A minibinder against a ChrR-like cupin domain-containing protein

The starting design is a 63-residue minibinder that lays two helices, and the loop between them, against a ChrR-like cupin domain-containing protein from Gammaproteobacteria. All structures and mutation effects here are computed, not measured.

Target sequence: MSMLPMLVKDHDELLTLNNNEMPIYKDIMVPGLDVQPQYVDVNRGIWVLRVMFHPGVRLPMHYHTGTVHLWTLSGKWNYVEYPDQPQTAGCYLFEPGGSIHTFNVPEDNTEVTDTLMLVEGANVNFDENFDENGQYHSMLDANSITLLIEQYIQENGLEPASYIKPSMPDYAKNIKG

Starting binder: SIEEEVEEGMRQYLRMLERQADYRKLPKDPEYRERVRRAARRMLKVQFGDDGVEAIVNKYVFN

Modelled complex:
Amino acid sequence: MSMLPMLVKDHDELLTLNNNEMPIYKDIMVPGLDVQPQYVDVNRGIWVLRVMFHPGVRLPMHYHTGTVHLWTLSGKWNYVEYPDQPQTAGCYLFEPGGSIHTFNVPEDNTEVTDTLMLVEGANVNFDENFDENGQYHSMLDANSITLLIEQYIQENGLEPASYIKPSMPDYAKNIKG
Amino acid sequence: SIEEEVEEGMRQYLRMLERQADYRKLPKDPEYRERVRRAARRMLKVQFGDDGVEAIVNKYVFN
Repeated sequence: MSMLPMLVKDHDELLTLNNNEMPIYKDIMVPGLDVQPQYVDVNRGIWVLRVMFHPGVRLPMHYHTGTVHLWTLSGKWNYVEYPDQPQTAGCYLFEPGGSIHTFNVPEDNTEVTDTLMLVEGANVNFDENFDENGQYHSMLDANSITLLIEQYIQENGLEPASYIKPSMPDYAKNIKG
Repeated sequence: SIEEEVEEGMRQYLRMLERQADYRKLPKDPEYRERVRRAARRMLKVQFGDDGVEAIVNKYVFN
């Protein structure tokens, strides 16, 4: 008897999102940074976003505690620390955990810089003078982005967000009791 | 005190946002400034809770 195909009980369902039919959450963290969540797994610390940057957006210096996979779909951006490595449509960037960088979108861009990001863990933002003062400013993770979206929805009287949320793992169900 | 550390955390976060505006030399358009304040309120509420956020943003953002 063949063991294939074997069905796993209690698996998550296959779900499809169409970004053309989903709301865009604008200025979610800074002006000109708009998002559409794709997949957010708070318990595993995985968050997948479509992120759209208007010209001139620059993010704080930060590092990731995990990996980032970043696809550039349109527009142009660069890390301030690597001005000779611009990212344009078709680029894929893998970021190992621990790298420090500053995301920059040129002011003279003529289109939105459209990206897809898979992030594991957290962004840790800090002062540009980190080496001398060592100041932590903030952290973003799968939970933070969920709360930011919920706050945006409340502020704008919108319907609840539609994005993929995996089911809770069995161990977490027992913790909640 | 915990309250003093939370307020200092909020101030440090707002300095980061203010530096972004200064470094980019963006126009001092009232509409843009309000977008900055709205985003700052949202971020602070998520990071620190609702209490005192409006006062902190009004005191430190673009002042």

Binder helix 1 runs past target P60, D127 and H137, and the loop reaches target R58. Helix 2 lies along the target's D27 to P31 loop and the helix carrying L147 to E155. Each round mutates the working design, meaning the best binder so far.

Round 1 is L17->G, at a helix 1 leucine that only grazes target V30. It is predicted to weaken binding sharply, and no reliable pose emerges. So light a contact hardly explains that; more likely glycine destabilizes the helix or leaves a hole in the binder's own packing.

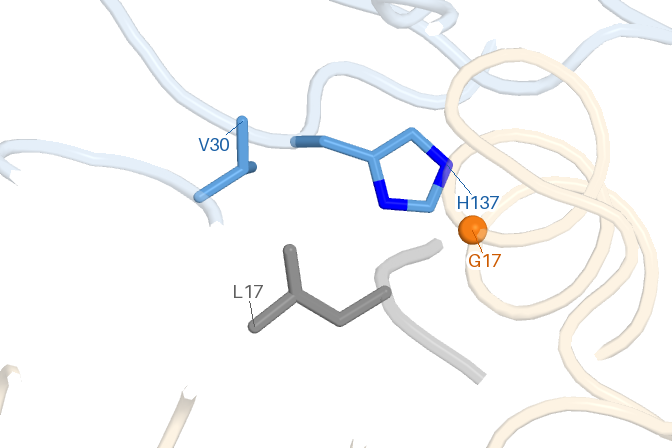
L17->G overlaid on the earlier pose near target V30 and H137, with the old side chain gray, the new one orange and target residues blue. In every panel, a dashed line is a polar contact in that particular model; a bond that most other predictions lack is treated as absent in the text.

Round 2, R42->K, changes a helix 2 arginine that hydrogen-bonds to the backbone of target D27 and I28, lies against L148, Q151 and Y152, and forms a salt bridge with E155. Predicted binding is far weaker, and the binder cannot be placed with confidence. Lysine keeps the charge, so arginine's reach and broad hydrogen-bonding head probably matter too.

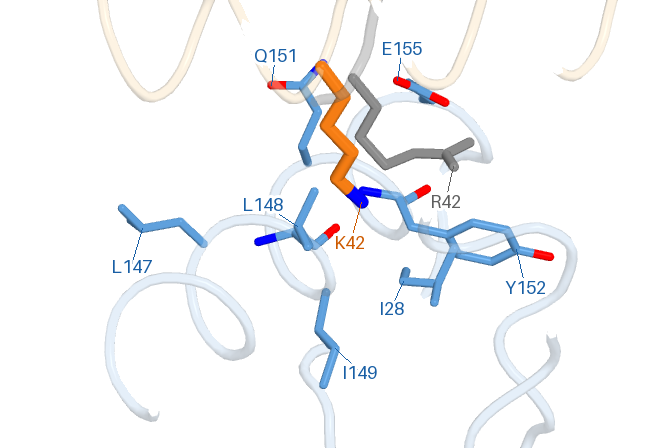
R42->K overlaid on the earlier pose, with target I28, L148, Y152 and E155.

In round 3, A39->K replaces a helix 2 alanine resting on target V30. This is predicted to weaken binding greatly, leaving no dependable pose. A long, charged side chain presumably fits badly where a methyl group meets a hydrophobic surface.

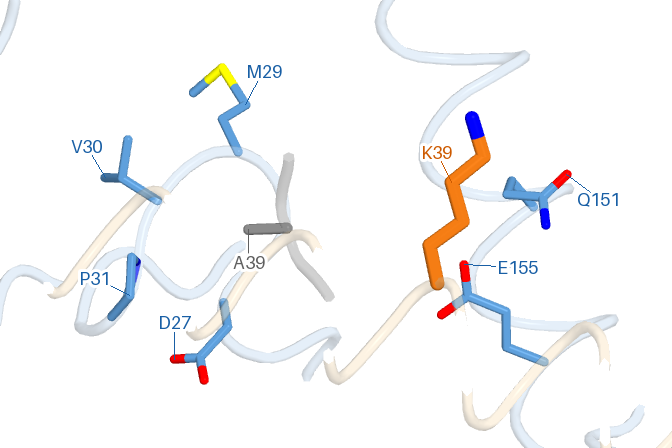
A39->K overlaid on the earlier pose, with target M29, V30 and P31.

Round 4 tries Q47->I in helix 2, where the glutamine hydrogen-bonds to the backbone of target M139. Modelled binding falls steeply, and the pose is uncertain. Isoleucine's side chain cannot make that bond, which may leave a polar backbone group without a partner.

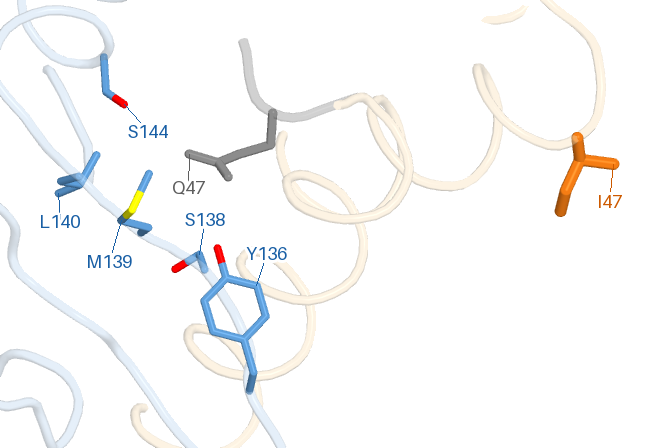
Q47->I overlaid on the earlier pose, with target S138, M139 and L140.

Round 5 is R42->V, at the arginine linking the target's D27 and I28 backbone to E155. The mutation is predicted to weaken binding severely, with no trustworthy pose. Valine is short and nonpolar, so it likely cannot span the target's loop and helix.

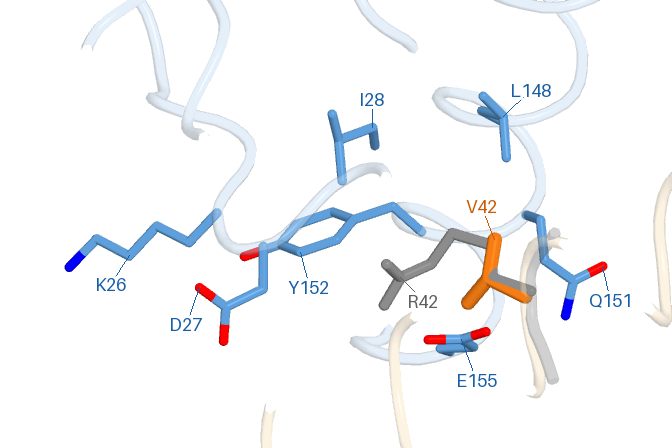
R42->V overlaid on the earlier pose, with target D27, I28 and E155.

Round 6, Q47->L, revisits the glutamine bonded to the target's M139 backbone. Binding is predicted to weaken greatly, and the pose is unresolved, so the start remains the working design. Leucine suits helices better than isoleucine, which points to the missing amide as their shared problem.

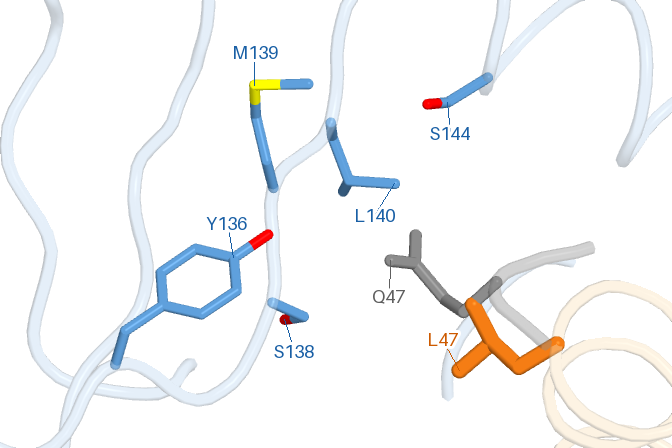
Q47->L overlaid on the earlier pose, with target S138, M139 and L140.

Round 7 makes Y32->V, at a helix 2 tyrosine lying against target P31. It is predicted to strengthen binding and enters the working design. The valine has no lasting target contact, but the pose shifts: binder Y13 hydrogen-bonds to the backbone of target M29, binder M16 and L17 settle onto target V30, and binder V36 leaves target P31. The gain seems to come from reseating helix 1.

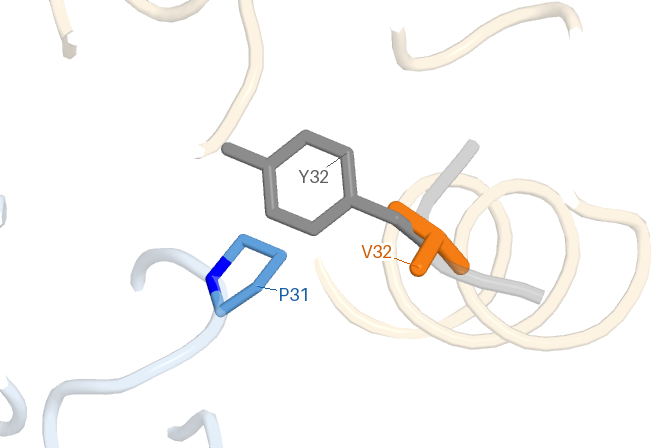
Y32->V beside target P31.

In round 8, Q20->T alters a loop glutamine that leans on target R58 and hydrogen-bonds to its backbone. Predicted binding is about the same, so Q20 stays. Threonine only brushes R58, and binder A21 loses its packing against target E107, suggesting that these contacts add little in this pose.

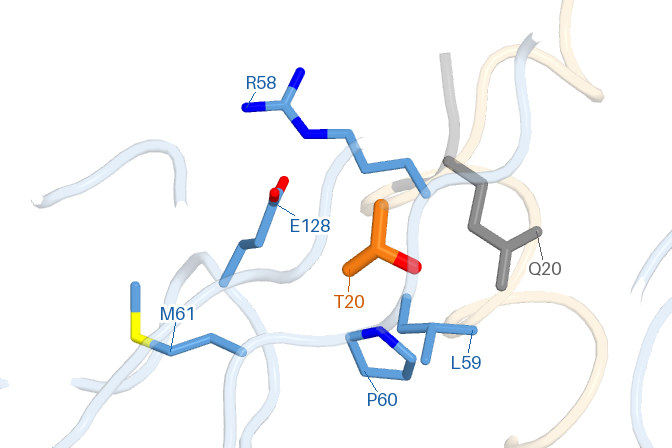
Q20->T near target R58 and P60, with the old binder overlaid on the new pose.

Round 9 is K45->L, at a helix 2 lysine that just reaches target Q151. The change is predicted to strengthen binding and is kept. Leucine sits against Q151, and binder R41 gains a salt bridge with target E155. Binder A21 trades packing for a backbone hydrogen bond to target E107, while binder E8 comes near the like-charged target D127. Better seating against the target helix plausibly outweighs that repulsion.

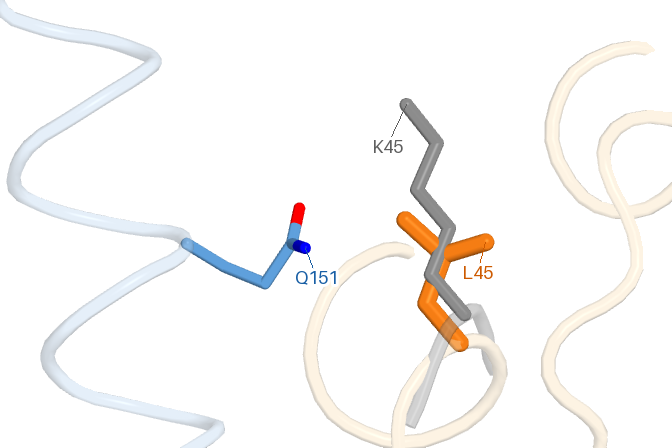
K45->L beside target Q151.

Round 10 applies Q12->R to the Y32->V/K45->L design, where this helix 1 glutamine touches and hydrogen-bonds to target H137. Modelled binding hardly changes, and Q12 is retained. Arginine keeps the packing without the hydrogen bond, and binder A21 loses its bond to target E107. Contact with H137 may be all this position needs.

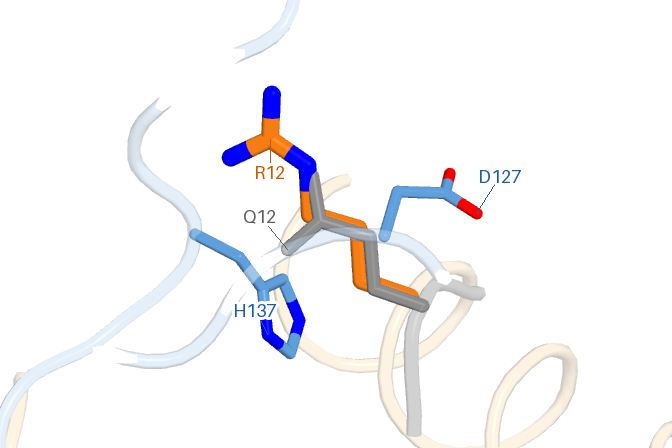
Q12->R with target D127 and H137.

Round 11 tries R42->E. The arginine still bonds to the target's D27 and I28 backbone and pairs with E155, and now lies against I28, Q151, Y152 and E155. Predicted binding drops heavily, with no credible pose. Glutamate cannot donate hydrogen bonds to backbone carbonyls and probably repels E155.

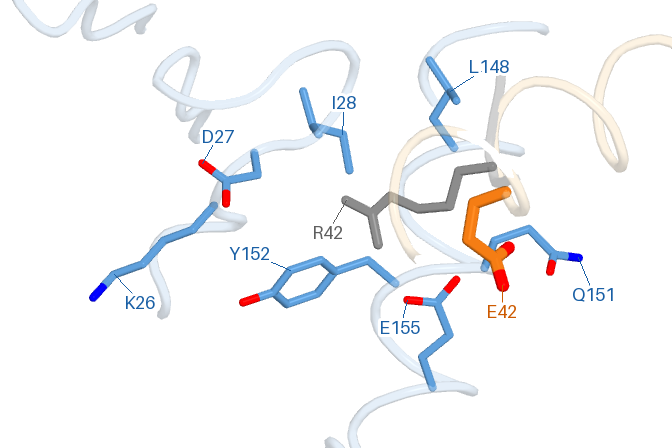
R42->E overlaid on the earlier pose, with target D27, I28 and E155.

Round 12, R42->W, changes the same arginine between the target's loop and helix. It is predicted to weaken binding by a wide margin, and the binder's placement is unreliable. Tryptophan offers ample surface, but its rigid ring apparently cannot reproduce arginine's polar network.

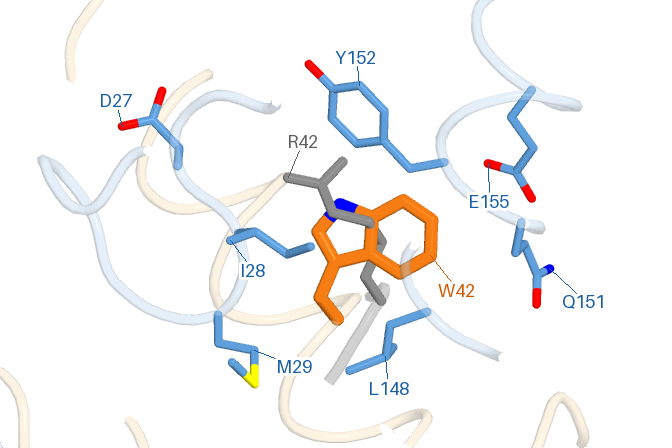
R42->W with target D27, I28, Y152 and E155.

Round 13 is E18->S, at a helix 1 glutamate with no consistent target contact. This is predicted to strengthen binding, making the working design E18->S/Y32->V/K45->L. Serine makes no consistent contact either, so the contacts do not explain the gain.

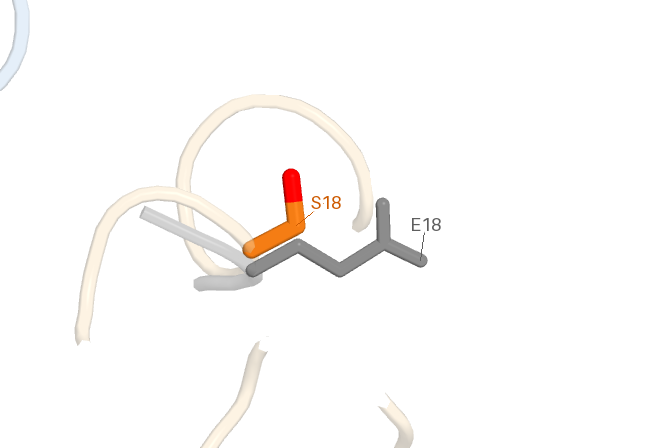
E18->S, with no target residue close enough to draw.

In round 14, R42->Y replaces the arginine bonded to target D27, I28 and E155. Binding is predicted to be far weaker. Tyrosine fits against target L148, Y152 and E155 and hydrogen-bonds to E155, while binder Q47 gains contact with target S138 and binder V46 loses target L147. The backbone bonds and salt bridge are gone, which suggests that filling this site is not enough.

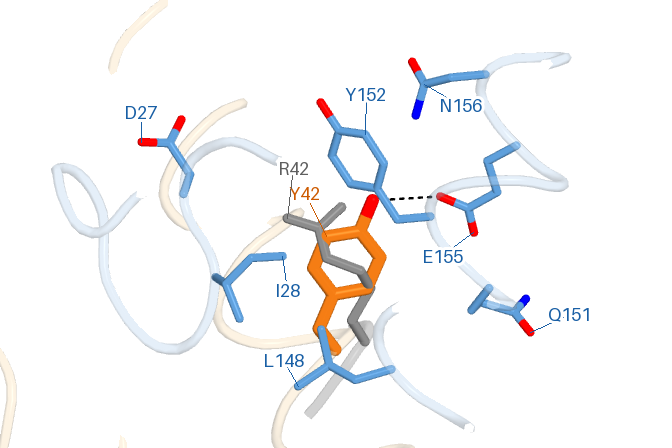
R42->Y with target D27, I28, L148, Y152 and E155.

Round 15 makes R15->Y in helix 1, where the arginine forms a salt bridge with target D127 and touches E128. The mutation is predicted to weaken binding and is dropped. Tyrosine finds no stable partner, and binder Q12 loses a hydrogen bond to D127, although binder E8 is no longer close to that aspartate. This acidic loop likely prefers a positive neighbor.

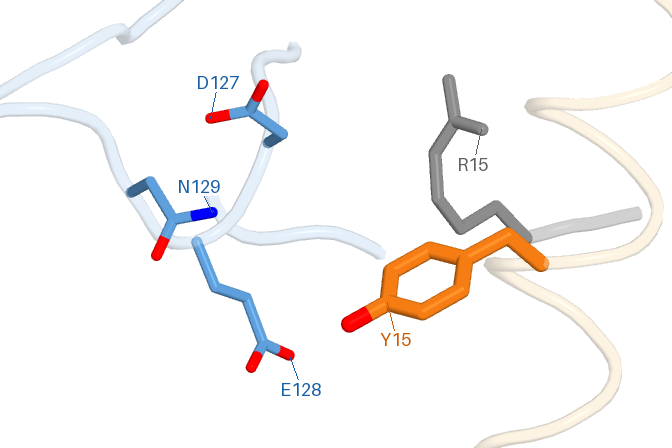
R15->Y with target D127, E128 and N129.

Round 16, V32->Y, restores the starting tyrosine in place of a valine that makes no persistent target contact. It is predicted to strengthen binding and is carried forward. The ring meets target P31 again, binder Q20 contacts target V30 and bonds to the R58 backbone, and the backbones of binder A21 and target G56 hydrogen-bond. Binder Y13, Q20 and Y23 lose contact with target V30, V57 and P31, respectively. Since the opposite swap helped earlier, the preference here may depend on the mutations kept in between.

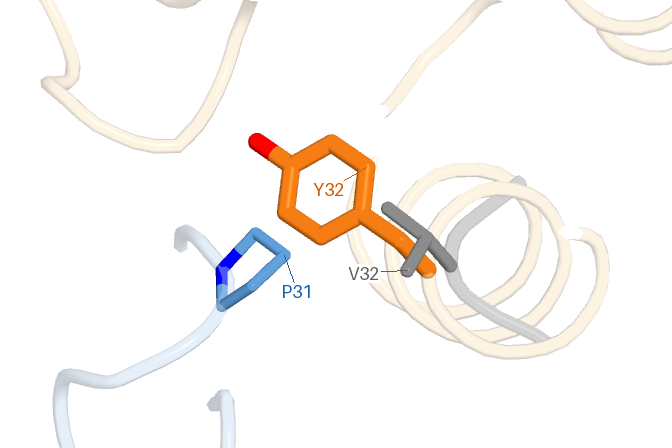
V32->Y beside target P31.

Round 17 is L45->H, at a leucine that by now only skims target Q151. Predicted binding is essentially unchanged, so L45 stays. Histidine rests against Q151, and binder R41 gains a hydrogen bond to it. Either side chain seems an acceptable neighbor for that glutamine.

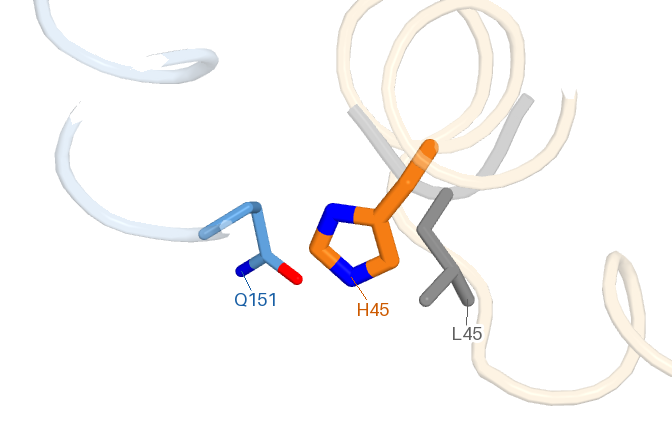
L45->H beside target Q151.

Round 18 tries Q20->M, where the glutamine touches target V30 and R58 and bonds to the R58 backbone. Modelled binding holds about level, and Q20 remains. Methionine lies against target V30, V57 and R58, while binder Y13, L17 and A39 gain contact with V30. Added nonpolar packing may offset the lost hydrogen bond.

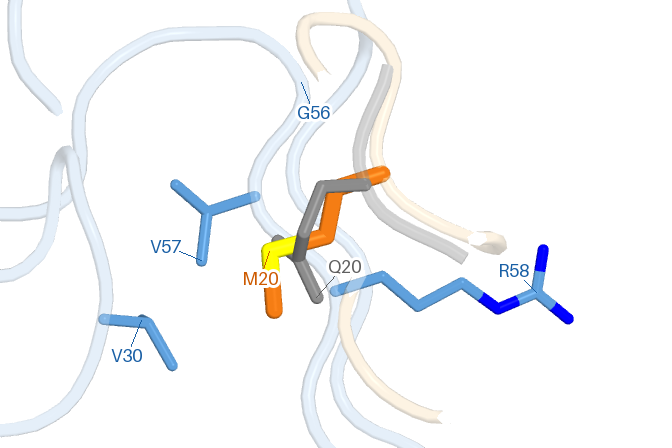
Q20->M with target V30, V57 and R58.

The best design of the series is E18->S/K45->L, with position 32 back at tyrosine. It is predicted to bind far more strongly than the start, and its interface is modelled with confidence.

Final binder: SIEEEVEEGMRQYLRMLSRQADYRKLPKDPEYRERVRRAARRMLLVQFGDDGVEAIVNKYVFN

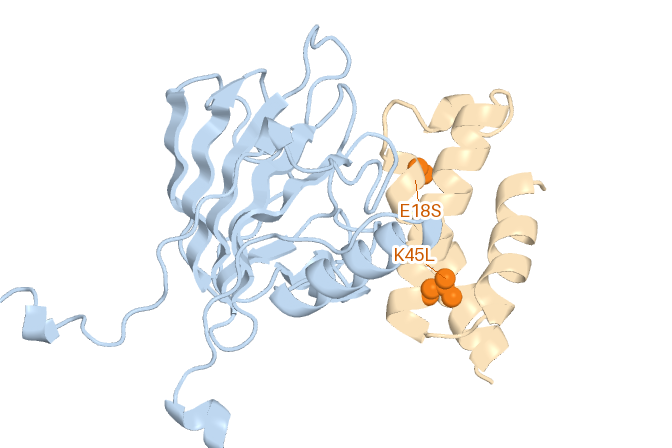
The final complex, with the target pale blue, the binder pale orange and side chains that differ from the start as orange spheres.

Above all, the predictions favor arginine at binder position 42, tying the target's D27 and I28 backbone to E155 while lying against L148, Q151 and Y152. Around it they favor nonpolar contact: binder M16 on target V30 and P60, Y32 and V36 on P31, M43 on M29 and L148, and V46 on L147 and L148. Binder arginines 15, 24, 35 and 41 pair with target D127, E107, D27 and E155, respectively, though of these only R15 was tested.

The predictions also favor a small residue at binder position 39, serine over glutamate at 18, leucine or histidine at 45, and glutamine at 47, although its bond to target M139 is absent from the final interface. Positions 12 and 20 tolerate the alternatives tried, and the choice at 32 appears to depend on context. The changes to avoid in the binder are glycine at 17, lysine at 39, aliphatic residues at 47, tyrosine at 15 and every tested replacement of R42.